Scientist: The target is a bacterial protein of the polyketide cyclase / dehydrase and lipid transport family: MADTYTVSRTLVVDAPPERVHAQLADFHRWAAWSPWEDVDPALERSYEGAGSGVGAVYRWSGNRRAGRGRMEITESRPPALVRVDLTFEKPFKAHNDTWFEVVPEGAGSRVTWTMTGRLTVVTRLMGLFSSMDKFLGPDFEKGLQRLKTVSESAAA

The starting design is an 81-residue minibinder: GLSLEELLALVMKYMEKFYNGEYDKYEDKDFENLSEDDFDDVTIDSLKAGDVNDPEFQKLIARIAYIVLNMFYMFFGFSFQ

Co-folded model of the target and the binder:
Amino acid sequence: MADTYTVSRTLVVDAPPERVHAQLADFHRWAAWSPWEDVDPALERSYEGAGSGVGAVYRWSGNRRAGRGRMEITESRPPALVRVDLTFEKPFKAHNDTWFEVVPEGAGSRVTWTMTGRLTVVTRLMGLFSSMDKFLGPDFEKGLQRLKTVSESAAA
Amino acid sequence: GLSLEELLALVMKYMEKFYNGEYDKYEDKDFENLSEDDFDDVTIDSLKAGDVNDPEFQKLIARIAYIVLNMFYMFFGFSFQ
Repeated sequence: MADTYTVSRTLVVDAPPERVHAQLADFHRWAAWSPWEDVDPALERSYEGAGSGVGAVYRWSGNRRAGRGRMEITESRPPALVRVDLTFEKPFKAHNDTWFEVVPEGAGSRVTWTMTGRLTVVTRLMGLFSSMDKFLGPDFEKGLQRLKTVSESAAA
Repeated sequence: GLSLEELLALVMKYMEKFYNGEYDKYEDKDFENLSEDDFDDVTIDSLKAGDVNDPEFQKLIARIAYIVLNMFYMFFGFSFQ
């Protein structure tokens, strides 16, 4: 079968799709809602390329827990989609494809965050301790709740 | 060979070692360029058939445990920023 894993979570946000998409398409705004801000207080961040949308590049470098890597927005279709190419360099080299889908729901939005990656002996072993969905799911739910908060409270 | 339970216990042993910051000198160098692609030929069944006394098998388990531990860190509140 497929040699990939998939994790996905959905949340309804009481903000119009355009507002939600604006938060997702700008890596500078991720700090307000990303669940990983507390992993390394000395995390080095840089922003390259486009200011937002396709071709925006974010790089991070931190301690062993935070690692080192980059993200690049590869597709941005306001207000419905932001797609990100995620490349890890440390603690080990890996690659993931991740994206957000934003669908109108009433006056608000239904936001789905999906990630795929390679299903290797490593990820299979992780699955025997717990599914990849269990590992990524809570972080995605935390991130989506924070995204909901900033989208609902800000004119951003 | 190893039962699945024995394999998981062995992986956990190395994960605990690395969690405690206990890296041998060779491990820092050996792990420097690890990639998820380095394990294309490795399966659970092949690991269960391994010889726990073979130094090369021990190194393989250590590499896998290191990545498993760090994937937990990366996924449970680790950086996507």

How does it sit?

Colleague: The structures are models, and every effect on binding comes from a calculation on the interface rather than from an experiment. The binder's fourth helix lays I67, V68, M71, F72, M74 and F75 across a hydrophobic surface that includes target F92, V122, M126 and F135. Its first helix covers target L128 and F129. In a binder loop, L34 and E36 hydrogen-bond backbone to backbone with target K93, while D37 and D40 form salt bridges with target R118.

Scientist: What does the binder replacement Y73E do?

Colleague: It is predicted to be beneficial. The tyrosine, in the fourth helix, only grazes target R65, whereas glutamate forms a salt bridge with target R64. A negative charge probably suits this pair of arginines. This becomes the best design so far.

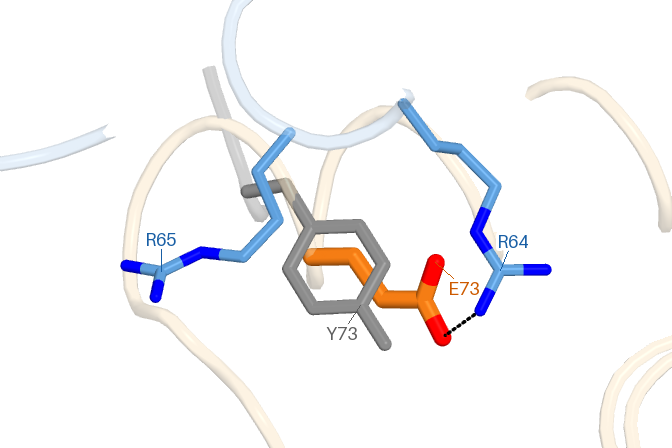
Y73E beside target R64 and R65, with the old side chain gray, the new one orange and target residues blue. The close-ups each come from a single predicted structure, whose polar contacts are dashed; the description keeps to bonds found in a majority of the models.

Scientist: And adding E36M+F76G?

Colleague: The pair is predicted to be beneficial, and both are carried forward. In the loop, M36 keeps the backbone bond to target K93 and contact with A94, trading target R118 and H95 for the hydrophobic F92 and V122. G76 gives up contact with target F135. Methionine's nonpolar fit may explain the gain, but neither replacement is tested alone.

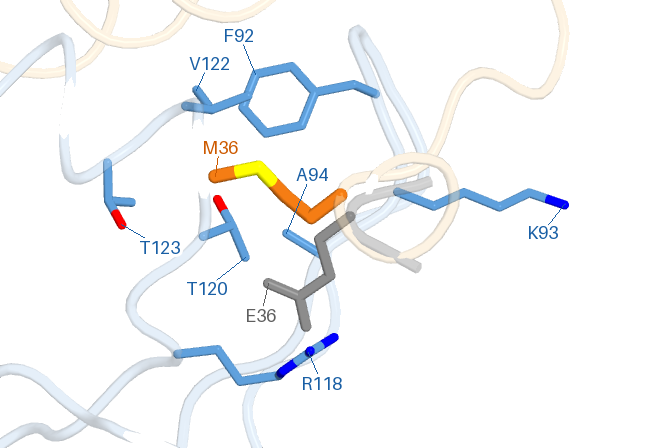
E36M among target F92, K93, A94, R118 and V122.

Scientist: What about M12K+E73M?

Colleague: The prediction is neutral, so neither is kept. Lysine in the first helix still lies against target F129, which binder V11 and M15 now also reach. M73 swaps the salt bridge with target R64 for a backbone hydrogen bond to R65. Gains and losses may cancel.

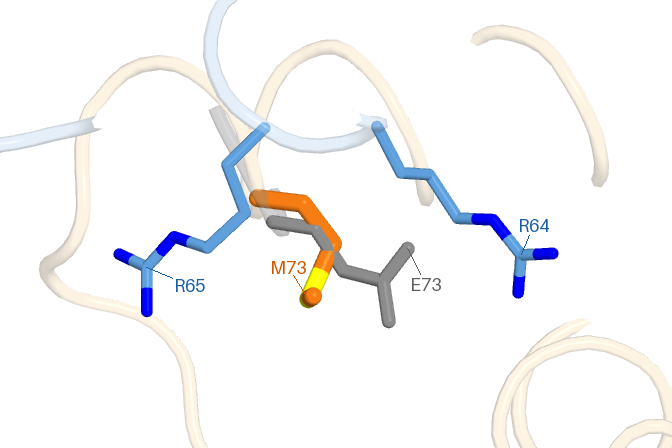
E73M beside target R64 and R65.

Scientist: How does M12V+M36I fare?

Colleague: It is predicted to be neutral and is set aside. Valine still meets target F129, and isoleucine retains target K93, A94 and V122, though not F92. Both positions seem to tolerate a branched hydrophobic side chain.

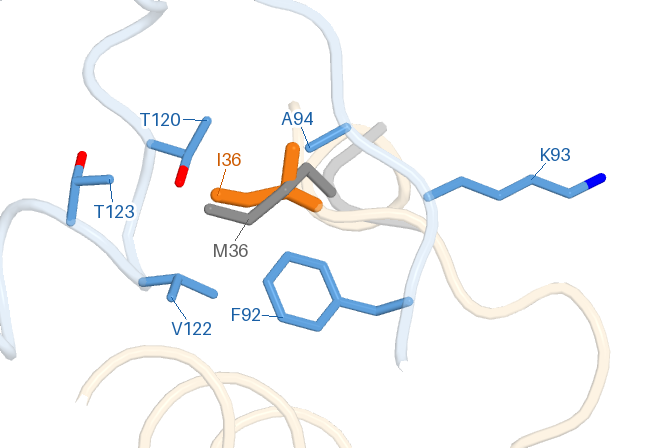
M36I near target F92, K93, A94 and V122.

Scientist: And R63Q?

Colleague: A neutral effect is predicted, so R63 stays. Neither side chain at this fourth-helix position makes lasting contact with the target, which probably explains why removing the charge matters little.

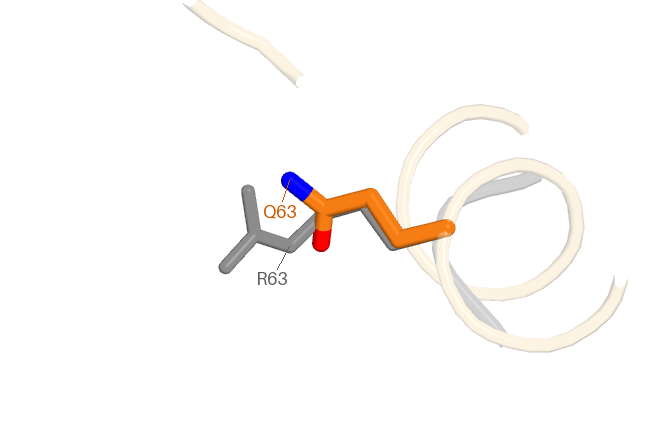
R63Q, with no target residue near enough to draw.

Scientist: What happens with F39Y?

Colleague: This too is predicted to be neutral, leaving the best design so far unchanged. The loop phenylalanine rests on target V121 and V122, while the more polar tyrosine only brushes V121. Binder V68 picks up target V122, perhaps compensating.

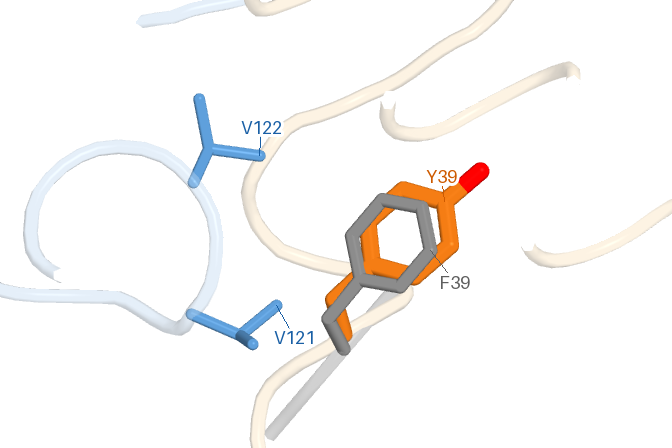
F39Y beside target V121 and V122.

Scientist: What about L34F+D40L?

Colleague: That variant is predicted to be deleterious and is dropped. F34 preserves the loop's backbone bond to target K93, but L40 loses the salt bridge to target R118 and merely skims it and T120. Removing a charge partner is the likely cost, despite a new bridge from binder E32 to target K90, although the bulkier F34 could contribute.

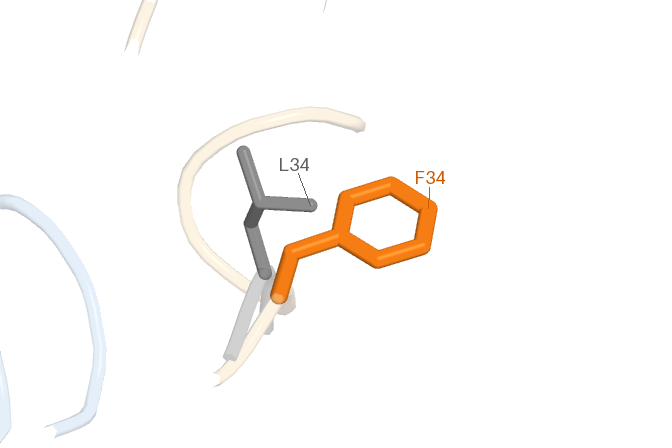
L34F, with no target residue within drawing range.

Scientist: And V68I+N70D+M71I?

Colleague: Together they are predicted to be deleterious, so none is kept. Within the fourth helix, I68 adds target V122, D70 turns a hydrogen bond with target R64 into a salt bridge, and I71 retains target F92 and M126. Binder M74 loses target P91, but the contacts do not clearly explain the decline.

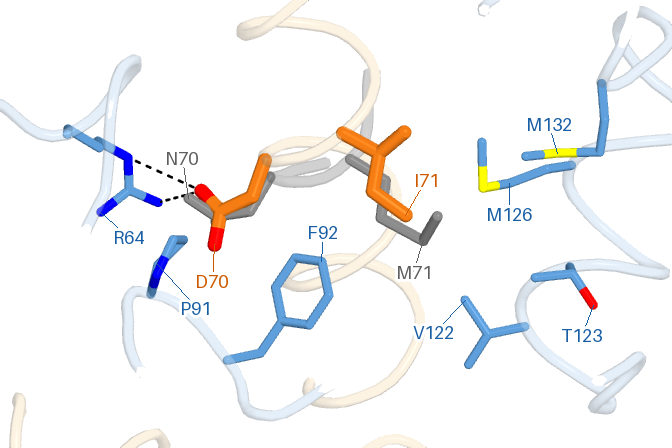
N70D+M71I near target R64, P91, F92 and M126.

Scientist: What does L4F+M12R do?

Colleague: It is predicted to be strongly deleterious and is discarded. These first-helix positions still touch target L128 and F129, respectively, so the contacts offer no explanation. A larger ring or a charge might fit this nonpolar patch poorly, though the variant with lysine at position 12 argues against blaming charge alone.

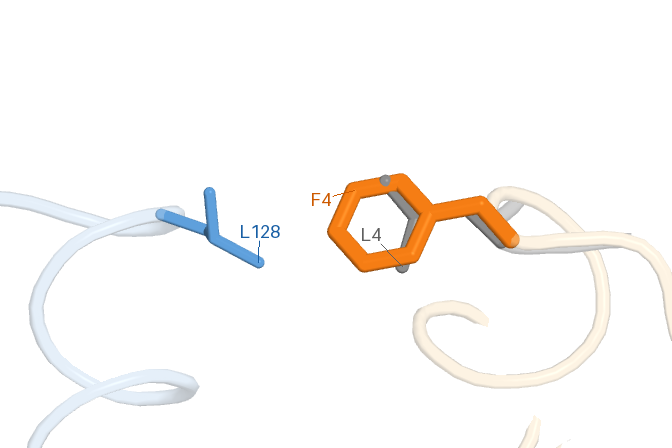
L4F beside target L128.

Scientist: How about F39I+E73W?

Colleague: A strongly deleterious effect is predicted, and neither is retained. I39 still meets target V121 and V122. W73 lies along target R64 and R65, with a backbone hydrogen bond to the latter, but loses the salt bridge. The neutral variant containing M73 loses it too, so tryptophan's bulk or isoleucine's shape may also matter.

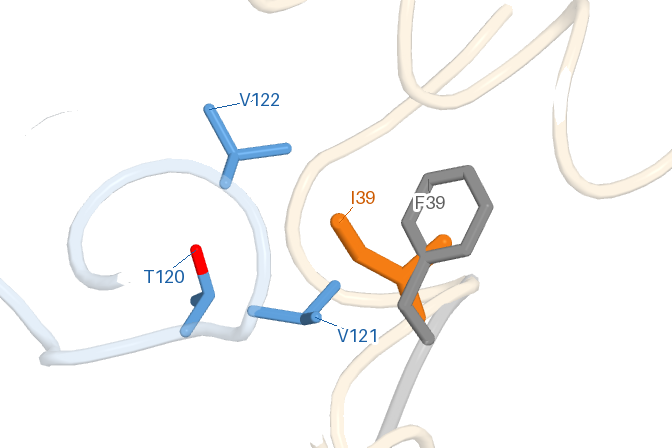
F39I near target T120, V121 and V122.

Scientist: And I44M+M71L+M74D?

Colleague: This combination is predicted to be strongly deleterious and is left behind. M44, in the third helix, and L71 keep their positions' target partners. D74, in the fourth helix, loses target F88, P91 and F92, retaining only R65. Putting a short, charged side chain against those rings is the most plausible cause, though it is not isolated.

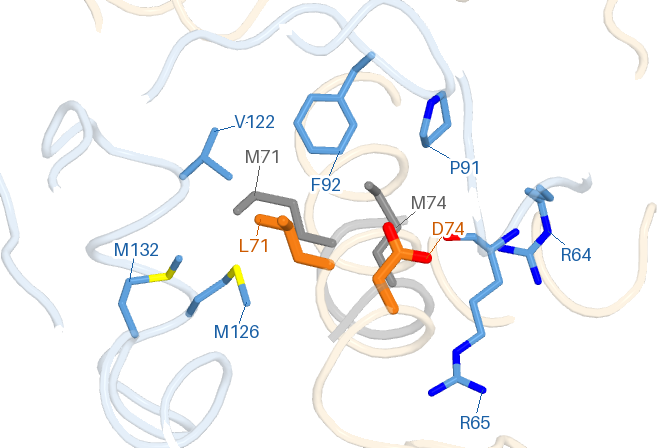
M71L+M74D near target R65, P91, F92 and M126.

Scientist: What comes of S35W+F75Y?

Colleague: The prediction is deleterious, so the best design so far stands. In the loop, W35 leans on target K93, which serine hardly reaches. Y75 keeps target F135 and L136 and adds M126 and M132. Added contact does not explain a loss; one possibility is the cost of burying a hydroxyl among nonpolar residues.

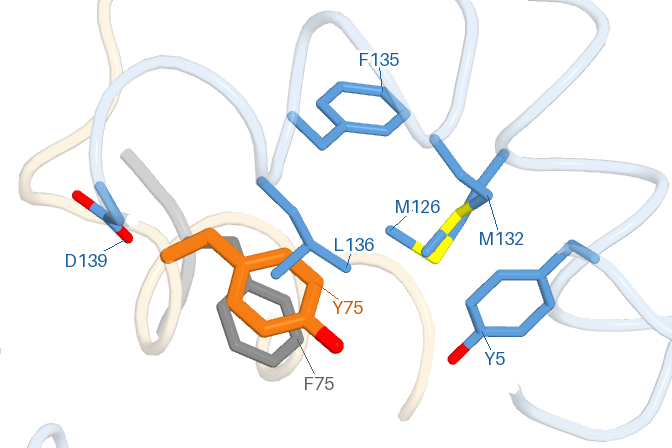
F75Y among target M126, M132, F135 and L136.

Scientist: What about F39Y+V68M+F72Y?

Colleague: It is predicted to be beneficial and becomes the best design so far. The longer M68 reaches target L125 as well as M126. Y39 keeps target V121 but loses V122, and Y72 keeps target M126 and F135 but loses F129. Since F39Y alone is neutral, the fourth-helix replacements probably contribute, perhaps through methionine filling more space, but their shares cannot be separated.

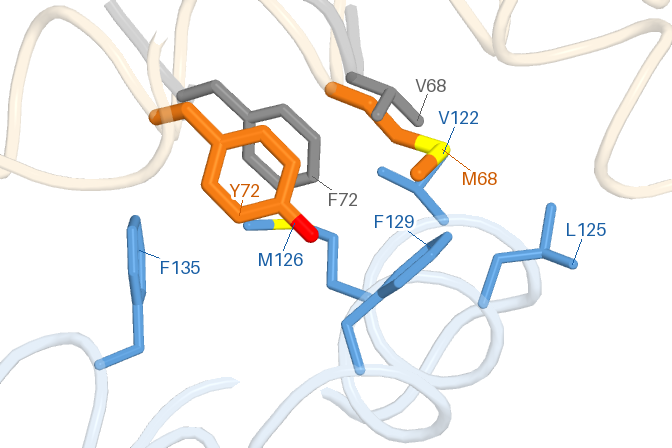
V68M+F72Y near target L125, M126, F129 and F135.

Scientist: And L8A+N33I on that design?

Colleague: Those replacements are predicted to be deleterious and are not kept. Leucine in the first helix spans target L128 and F129, while alanine reaches only F129. I33 loses the loop asparagine's faint contact with target K90 and K93. Reduced hydrophobic coverage at position 8 seems the likelier cause.

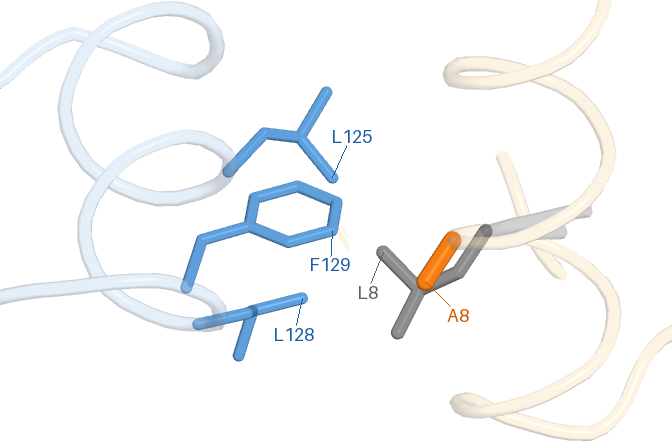
L8A near target L125, L128 and F129.

Scientist: What does G77D do?

Colleague: It is predicted to be neutral, so glycine stays. Neither residue steadily engages the target from this loop beyond the fourth helix, so the new charge apparently finds no partner.

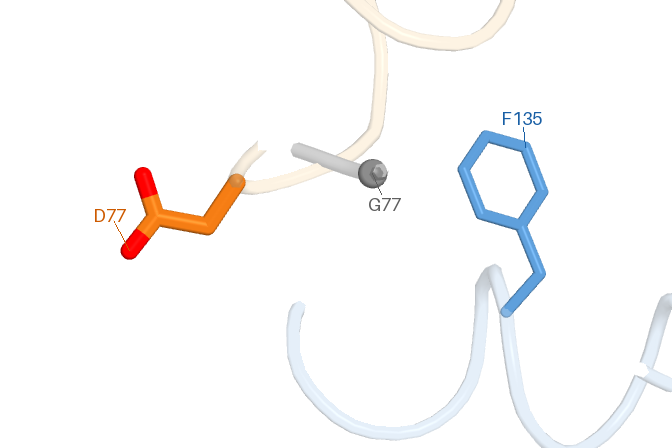
G77D with target F135.

Scientist: And F57Y+G77D?

Colleague: Again the prediction is neutral, and neither is adopted. Position 57, in the fourth helix, and position 77 make no lasting target contact before or after. Binder E32 loses a backbone hydrogen bond to target K90 without evident cost.

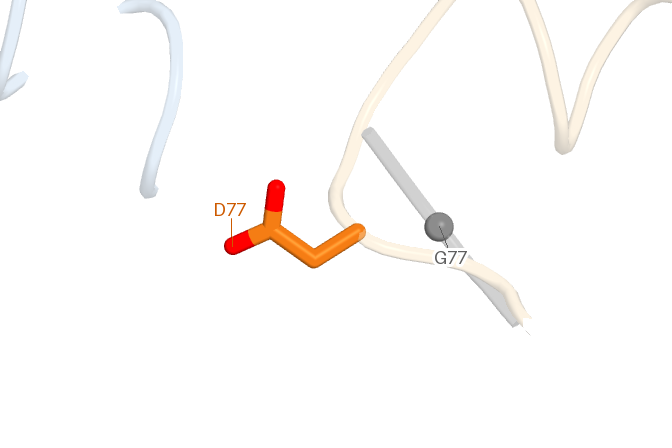
G77D, with the old binder overlaid on the new pose and no target residue close enough to draw.

Scientist: Which design is best overall?

Colleague: The one carrying E36M+F39Y+V68M+F72Y+Y73E+F76G. It is predicted to be far better than the starting design, and its interface is modelled with confidence.

Its sequence is: GLSLEELLALVMKYMEKFYNGEYDKYEDKDFENLSMDDYDDVTIDSLKAGDVNDPEFQKLIARIAYIMLNMYEMFGGFSFQ

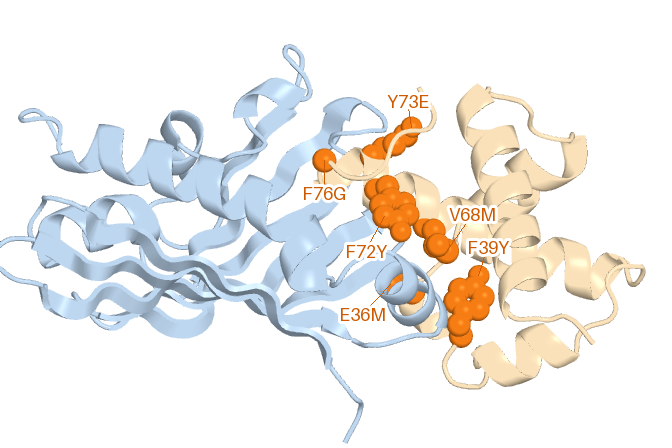
The whole final complex, with the target pale blue, the binder pale orange and side chains that differ from the start as orange spheres.

Scientist: So what does this target want from a binder?

Colleague: The predictions favor a broad hydrophobic face bordered by acidic residues. In the binder's fourth helix, that means aliphatic or methionine side chains at 67, 68, 71 and 74 and aromatic rings at 72 and 75, covering the surface around target F92, M126 and F135. Leucines at binder positions 4 and 8 suit the patch at target L128 and F129, and a hydrophobic residue at 36 suits target A94 and V122. Around these, the favored design pairs binder E73 with target R64, binder D37 and D40 with target R118, and the loop backbone at 34 and 36 with target K93.

The cautions are inferences from combined replacements. The predictions disfavor variants that put aspartate at binder position 74, remove the acid at 40, shrink 8, or place larger aromatics at 4, 73 or 75. Replacements that leave the target untouched, at 57, 63 and 77, make little predicted difference, and extra contact alone does not ensure better predicted binding.